The target was an acylphosphatase from Acidobacteriota, a member of a family of small enzymes that hydrolyse acyl phosphates. The site lay across two helices and their neighbouring loops, and the binder was an antibody Fv. All structures and binding outcomes here were computed, and none was measured.

Target sequence: MHVSRRYVISGRVQGVGFRYFTQDAAVREDVCGWVRNMADGRVEVEAEGETEAVQRFEIRVRCGPPGARVDGVETTDRGVGVVSDPTPAPRRRNTGFAIR

Starting design: VH: QVQLVQSGGEVKKPGASVKVSCKASGYTFTKHLISWVRQAPGQGLEWMGWILPSSGLANYEQKFQGRVTMTTDTSTGTAYMELRSLTSDDTAVYYCARNSPDMPNPDYEFVMDVWGQGTTVTVSS VL: DIQLTQSPDSLAVSLGERATINCKSSQSLYSLYYKKNDLAWYQQKPGQPPKLLIYWASIRASGVPDRFSGSGSGTDFTLTISSLQAEDVAVYYCQQYYKGPITFGGGTKVDIK

Co-folded model of the target and the binder:
């Protein structure tokens, strides 16, 4: 079963290698999506994959890399299930996990 | 002196539940995952799952999903593992272990660097 | 899931001789972020919990004698005891922490011949 989730991560999370750490966690768990720094100092993540893999990915991200401190994680579910709607939208499952 | 001290051994009947405690001391409890690992007599090590105390978020190995609950009490620095609907196949020593070393920087990894003494759970009719 | 296969299942080694234990992973354990392999080795003596010996495939944990060494990368890893001592009689496990679920090798029992 696939899920898609968006995370907004607060704390000391920029300038500490957080985006590369997040990409590494995604590669390990076979999770697709992206990560970027926000102008307000937070980090935004979009992740899609098998439910258990996204859960393990989330645990790693909540731990964060050395030098980071994760103070909060806002989670928004974006979808559940194998097929929700046949849209012409991009097929992110084939693009891996990007740093933006 | 990082320590994990577990509750005492238990004898249970099939169908019962067991809840094992693991009291942590000597480190910042919320900074490390706690894993639960079991070992049946004469067998190897089997990872059951882990919990992140700062969030209460847990992830379980598939064979235990629906039967196991891992929790923490951050005020006492104690982790708990409850296993329900016990069968004789659940007879084992149950260990808690701290994931990742308590290192200042730069290293973070998910090794189990400190282990509790183990709690023997015997399931018999 | 990542499977770890240890070989041999058991070995007997004369005191002072080299013991070699192998661990093969079903997929690469190389972390892009840490640039290291997420493999650990544990020693377990009867009636005791496992004790961490090696992490990142080759780094000895604190207090571990230097006769223990780890090597390998990607999928193939080795634990070497350069000069076996009587207190080294134990079962040795490899463990990957690259990807959940966390998995262990089946163990290698080391005895004195």
């Amino acid at each position: 079963m696939h899920v898609s989730r968006r995370y907004v991560i607060s704390g000391r999370v920029q300038g500490v290698g957080f985006r590369y750490f997040t990409q590494d966690a995604a590669v390990r768990e076979d999770v697709c999506g992206w990560v970027r720094n926000m102008a307000d100092g937070r980090v935004e993540v979009e992740a899609e994959g098998e439910t258990e893999a996204v859960q393990r990915f989330e645990i790693r991200v909540r731990c964060g890399p050395p030098g980071a401190r994760v103070d909060g994680v806002e989670t928004t579910d974006r979808g559940v299930g194998v097929v929700s709607d046949p849209t012409p939208a991009p097929r992110r499952r084939n693009t891996g996990f990007a740093i933006r | 002196q990082v320590q994990l001290v577990q509750s005492g051994g238990e004898v249970k009947k099939p169908g019962a539940s067991v809840k094992v405690s693991c009291k942590a001391s000597g480190y910042t409890f919320t900074k490390h995952l706690i894993s639960w690992v079991r070992q049946a007599p004469g067998q190897g090590l089997e990872w059951m799952g882990w919990i992140l105390p700062s969030s209460g978020l847990a992830n379980y190995e598939q064979k235990f999903q629906g039967r196991v609950t891992m929790t923490t009490d951050t005020s006492t620095g104690t982790a708990y593992m409850e296993l329900r609907s016990l069968t004789s196949d659940d007879t084992a020593v149950y260990y808690c272990a701290r994931n990742s070393p308590d290192m200042p920087n730069p290293d973070y990894e998910f090794v189990m660097d400190v282990w509790g003494q183990g709690t023997t759970v015997t399931v018999s009719s | 899931d990542i499977q770890l296969t240890q070989s041999p299942d058991s070995l007997a080694v004369s005191l002072g001789e080299r013991a070699t234990i192998n661990c093969k992973s079903s997929q690469s354990l190389y972390s892009l972020y840490y640039k290291k392999n997420d493999l650990a080795w544990y020693q377990q003596k009867p009636g005791q919990p496992p004790k961490l010996l090696i992490y990142w495939a080759s780094i000895r944990a604190s207090g571990v004698p230097d006769r223990f060494s780890g090597s390998g990368s990607g999928t193939d890893f080795t634990l070497t005891i350069s000069s076996l001592q009587a207190e080294d009689v134990a079962v040795y496990y490899c463990q990957q922490y690259y990807k959940g679920p966390i998995t262990f090798g089946g163990g290698t029992k080391v005895d004195i011949k």

Binder residues carry H: or L: for the heavy or light chain, numbered sequentially along each, and target residues have no prefix. In the starting model, CDR-L1 lay against Y20, F21, D24 and R28 on one helix. The heavy chain covered the other helix from R56 to C63 and reached the loop at P66, while CDR-L3 bridged the two helices.

In round 1, the H:Y108->L/L:Y34->R/L:Y98->K variant was predicted to bind far worse than the starting design. It could not be placed reliably on the target. H:Y108 had packed against C63 and P66, L:Y34 had grazed F21, R28 and P66, and L:Y98 had rested on R28 while its backbone hydrogen-bonded to R28 and R60. Two new positive charges near those arginines may have been repelled.

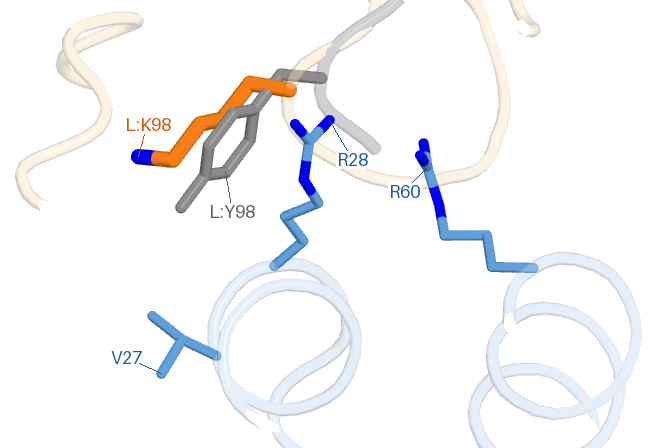
L:Y98->K near V27, R28 and R60, with the variant laid onto the earlier pose, the old side chain gray, the new one orange and target residues blue. These views use one predicted model apiece and draw its polar contacts as dashes; the discussion ignores those that don't recur across predictions.

In round 2, H:N59->E/L:Y98->W was expected to bind far less tightly than the starting design, and again gave no dependable pose. H:N59 had packed against R56, where a glutamate might have formed a salt bridge. Tryptophan may have been too bulky to replace L:Y98, though the two substitutions could not be separated.

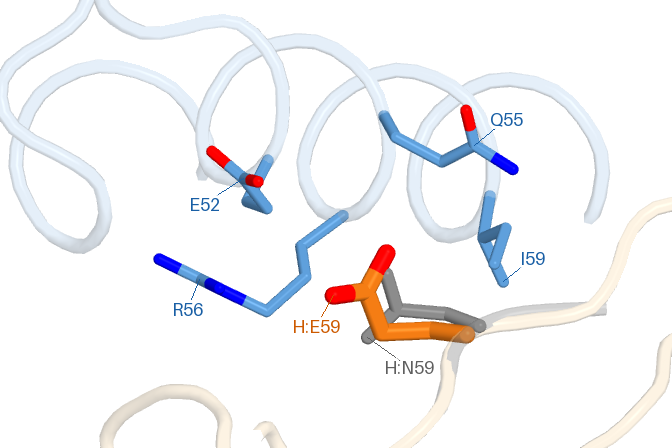
H:N59->E beside E52, Q55, R56 and I59.

According to the model, H:P106->Q/L:Y34->Q in round 3 left binding about unchanged. H:Q106 gave up the proline's faint contact with P66, and L:Q34 hydrogen-bonded to R28. Backbone bonds from L:Y33 to D24 and L:Y97 to R60 disappeared, perhaps cancelling that gain. The starting design was kept.

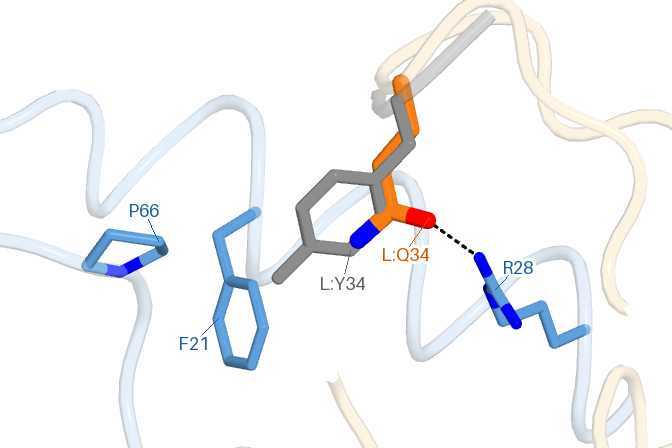
L:Y34->Q with F21, R28 and P66.

With H:P106->G/L:Y33->F in round 4, the modelled complex seemed more tightly bound, and this became the best design so far. L:F33 kept the tyrosine's packing on Y20, F21 and D24 and added P65, so a ring without a hydroxyl may have suited this largely nonpolar patch. H:G106 made no steady contact, but could have helped by loosening CDR-H3. Elsewhere, H:S55 reached R62 and H:N59 bonded to the E52 backbone.

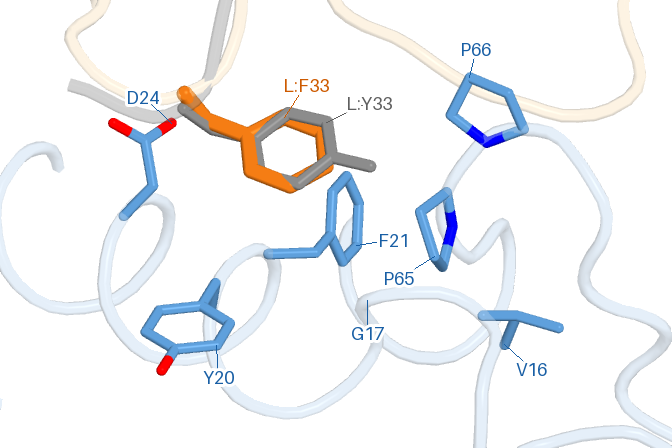
L:Y33->F among Y20, F21, D24 and P65.

Predicted affinity for H:W50->G/L:S31->Q/L:L32->N in round 5 was lower, and the variant was dropped. Glycine removed the indole that had packed on I59, probably leaving that hydrophobic side chain less covered. L:Q31 merely leaned on R28 where serine had made a hydrogen bond, and L:N32, like the leucine, only brushed D24.

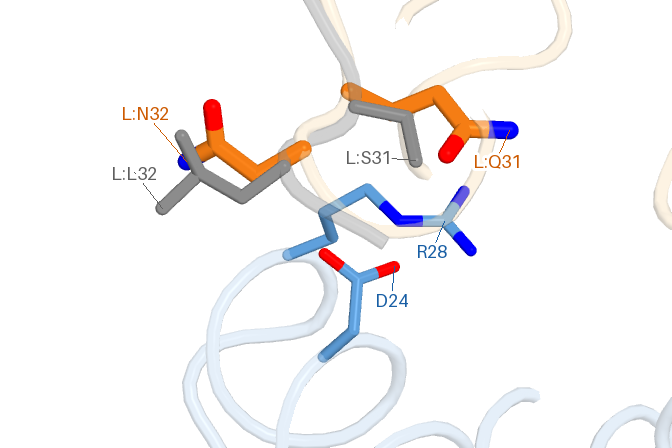
L:S31->Q/L:L32->N near D24 and R28.

The round 6 variant, H:G106->D/H:V111->I/L:F33->Y, was predicted to bind worse than the best design so far. Restoring L:Y33 lost the P65 contact, and the bond from H:N59 to E52 also went. H:D106 put a charge at the edge of nonpolar P66, while H:I111, like the valine, had no steady target contact.

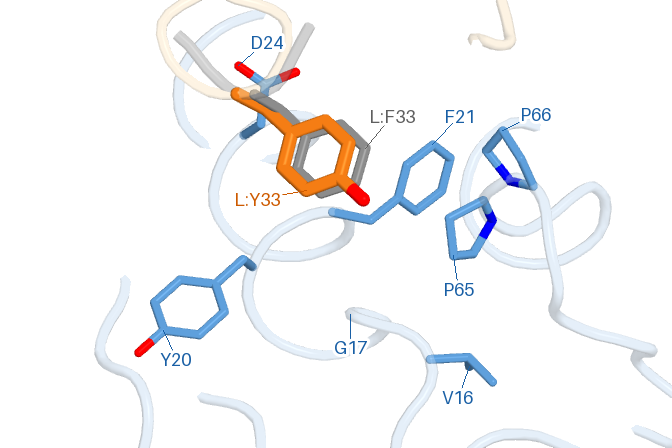
L:F33->Y among Y20, F21, D24 and P65.

In round 7, L:F33->Y/L:Y34->F was expected to bind about as tightly as the best design so far, and was not adopted. L:Y33 again lost P65, and L:F34 packed on F21 where the tyrosine had packed on P66. Either the hydroxyl on L:Y33 cost little and the other substitutions mattered more in round 6, or L:F34 compensated for it.

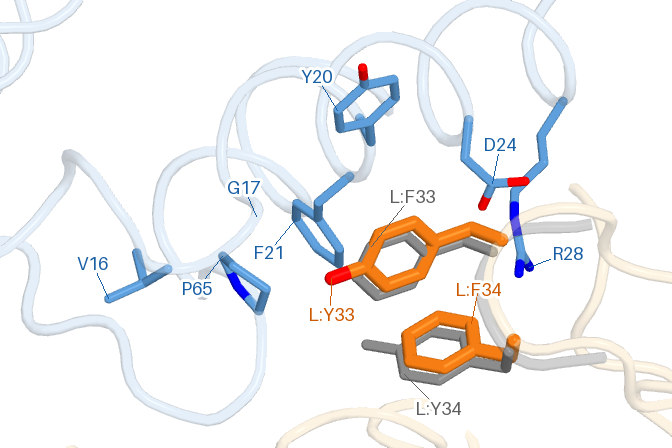
L:F33->Y/L:Y34->F with Y20, F21, D24, R28 and P65.

In round 8, the model indicated that H:D102->Y/L:G100->L increased binding, and both were carried forward. H:D102 had made no steady contact, whereas the tyrosine packed on P65 and P66 and hydrogen-bonded to the backbone of C63, G64 and P65. L:L100 kept the backbone bond to E29 and traded the one to R56 for packing against that arginine. Both added buried surface, which plausibly explained the gain.

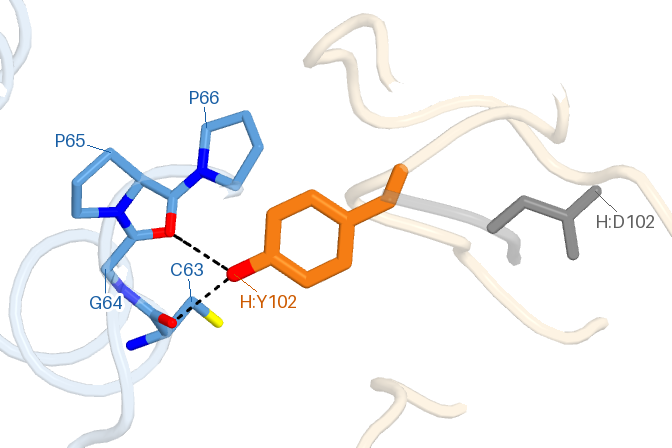
H:D102->Y against C63, G64, P65 and P66, with the old binder laid onto the new pose.

With H:L52->W/L:Y98->I/L:L100->F in round 9, the computed complex seemed far more loosely bound, with no trustworthy pose. Larger rings may have crowded R62 and R56, where H:L52 and L:L100 had packed, and branched isoleucine may have distorted the backbone that held R28 and R60. Each replacement of L:Y98 had now coincided with a lost pose, though always alongside other substitutions.

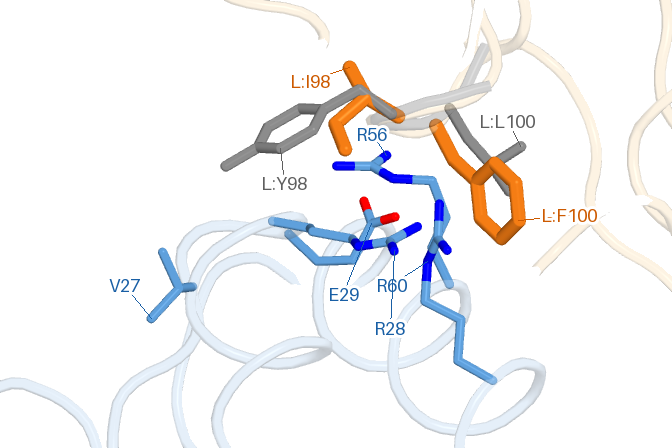
L:L100->F/L:Y98->I near R28, E29, R56 and R60.

Computed affinity fell for H:L33->F/H:L52->R/H:G106->A in round 10, so these were discarded. The leucines had packed on C63 and R62, but their replacements only skimmed C63, and H:A106 stayed marginal at P66. The pose shifted, drawing CDR-L1 closer to D24 while H:S55 and H:L57 lost R62. Added bulk, or repulsion between H:R52 and R62, may have pushed the heavy chain away.

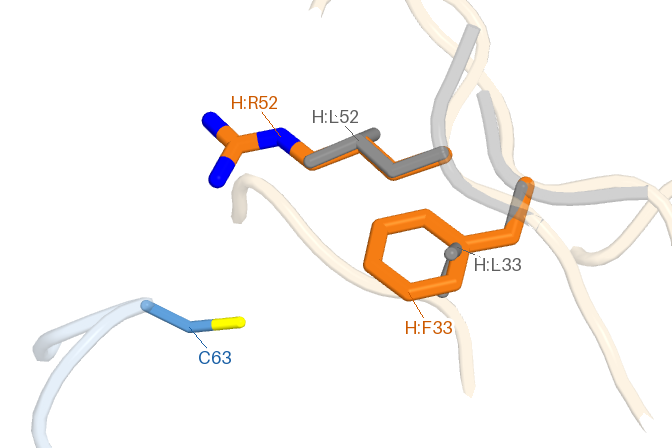
H:L52->R/H:L33->F beside C63, with the old binder laid onto the new pose.

In round 11, the L:L32->R/L:Y34->F/L:Y97->R variant was predicted to bind better and became the best design so far. All three positions had been at most loosely engaged. Now L:F34 packed on F21 and P66, L:R32 hydrogen-bonded to D24, and L:R97 to R28 and R60. Both arginines bonded through their backbones, so they may have helped by positioning the loops more than by pairing charges. L:F33 also gained contact with G17 and P65.

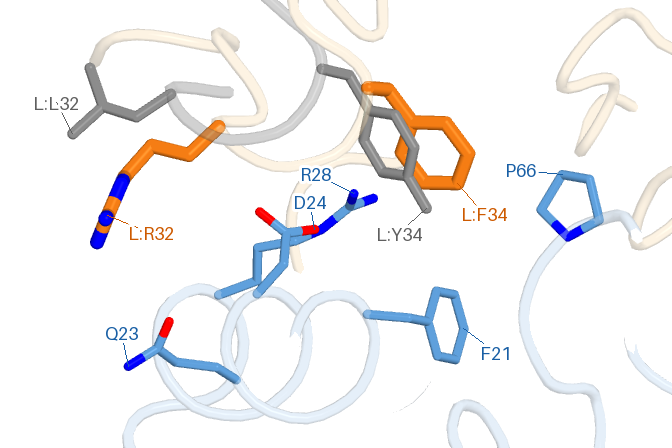
L:Y34->F/L:L32->R with F21, D24, R28 and P66.

In round 12, L:R32->S/L:F34->I was expected to bind less tightly than that design and was set aside. L:S32 lost the backbone bond to D24, and L:I34 packed on D24 instead of F21 and P66, suggesting that isoleucine could not fill the ring's place. Across the interface, H:W50 lost I59 and H:N59 lost R56.

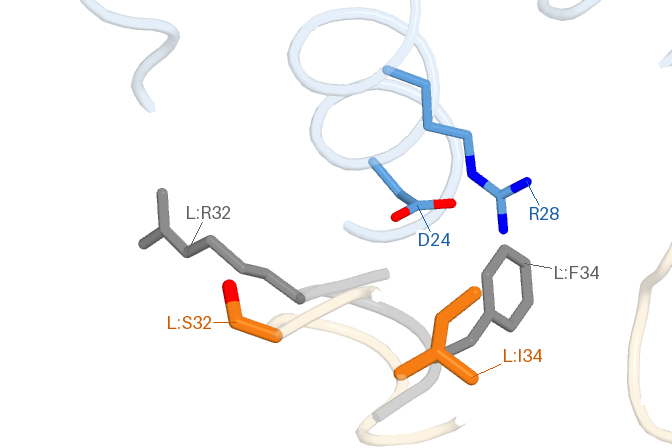
L:F34->I/L:R32->S near D24 and R28, with the old binder laid onto the new pose.

According to the model, H:M103->L/H:Y108->S/H:V111->P in round 13 strengthened binding, and all three were kept. The contacts did not explain why. H:S108 packed on P66 as the tyrosine had, and the other two positions made no steady contact before or after. A better-organized CDR-H3 was one possibility.

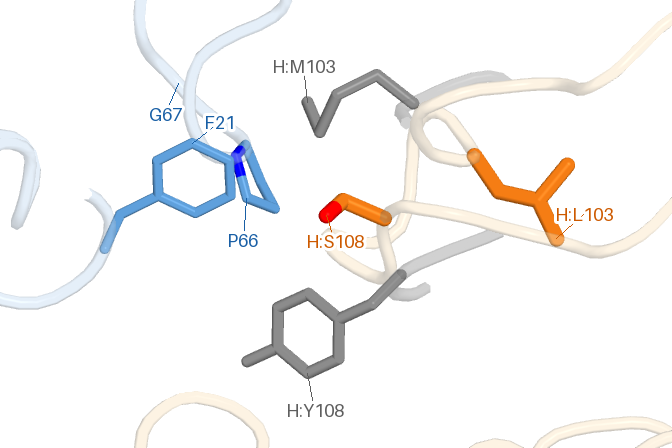
H:Y108->S/H:M103->L near F21, P66 and G67.

With L:S31->D/L:F34->W in round 14, the modelled complex seemed far more loosely bound, and neither was retained. L:D31 exchanged the serine's hydrogen bond to D24 for a salt bridge with R28, but H:E109 lost its own bridge to that arginine. L:W34 added P65 to its contacts with F21 and P66, yet the pose moved and H:L33 and H:L52 came off C63. These local gains apparently came at the expense of the overall fit.

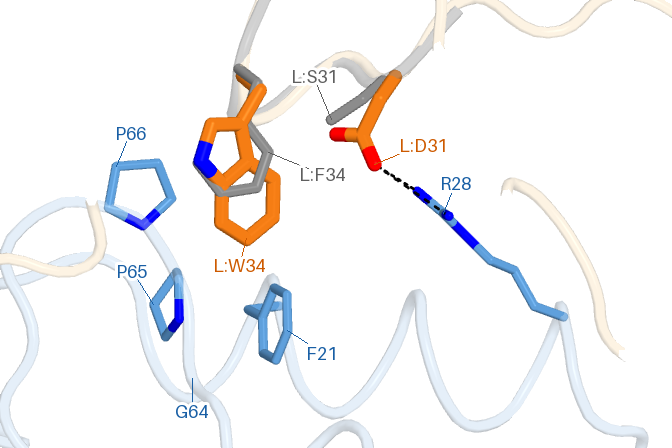
L:F34->W/L:S31->D with F21, R28, P65 and P66, the old binder laid onto the new pose.

Predicted affinity for H:E109->S/L:F34->V/L:K99->H in round 15 was reduced. L:H99 removed a positive charge close to R56 and hydrogen-bonded to E29 and the R28 backbone, which looked favorable. However, H:S109 gave up the salt bridge to R28, L:V34 left F21 and P66 and scarcely reached D24, and CDR-H2 lost packing on R56, I59 and R62. Those losses probably outweighed any benefit.

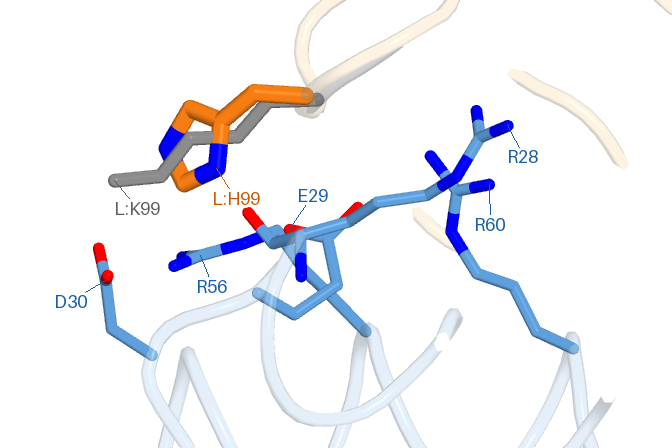
L:K99->H among R28, E29, D30, R56 and R60.

The best design overall came from round 13 and combined the substitutions of rounds 4, 8, 11 and 13. It had a confidently modelled interface and was predicted to bind far better than the start.

Final design: VH: QVQLVQSGGEVKKPGASVKVSCKASGYTFTKHLISWVRQAPGQGLEWMGWILPSSGLANYEQKFQGRVTMTTDTSTGTAYMELRSLTSDDTAVYYCARNSPYLPNGDSEFPMDVWGQGTTVTVSS VL: DIQLTQSPDSLAVSLGERATINCKSSQSLYSRFFKKNDLAWYQQKPGQPPKLLIYWASIRASGVPDRFSGSGSGTDFTLTISSLQAEDVAVYYCQQRYKLPITFGGGTKVDIK

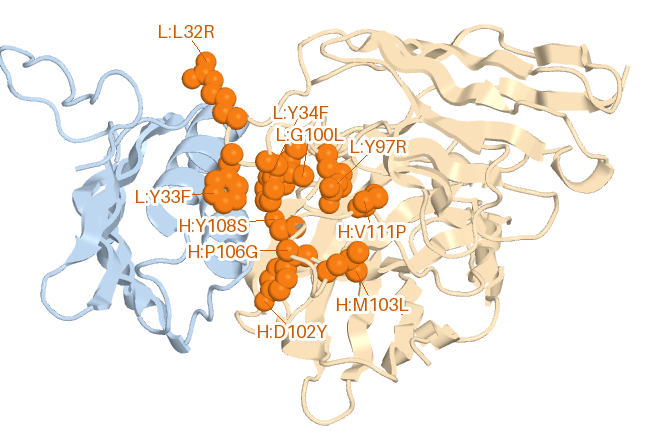
The final complex, with the target pale blue, the binder pale orange and side chains that differ from the start as orange spheres.

No substitution was tested alone, so the lessons rest on combinations. The predictions favored phenylalanines at L:33 and L:34 against the nonpolar patch of Y20, F21, P65 and P66. They favored acidic partners for R28 at L:D38 and H:E109, a small hydrogen-bonding serine at L:31 for D24, and backbone bonds from L:R32 to D24 and from L:R97 and L:Y98 to R28 and R60. Along the second helix, they favored hydrophobic packing, with H:W50 on I59, H:L33, H:L52 and H:L57 around R62 and C63, and L:L100 on R56. H:Y102 arrived with a predicted gain, although it was not among the final model's main contacts.

The predictions argued against replacing L:Y98, stripping the ring from H:W50, enlarging the leucines beside C63, or putting an aliphatic residue or tryptophan at L:34. A new hydrogen bond or salt bridge did not improve predicted binding in variants where the heavy chain lost its hold on the second helix.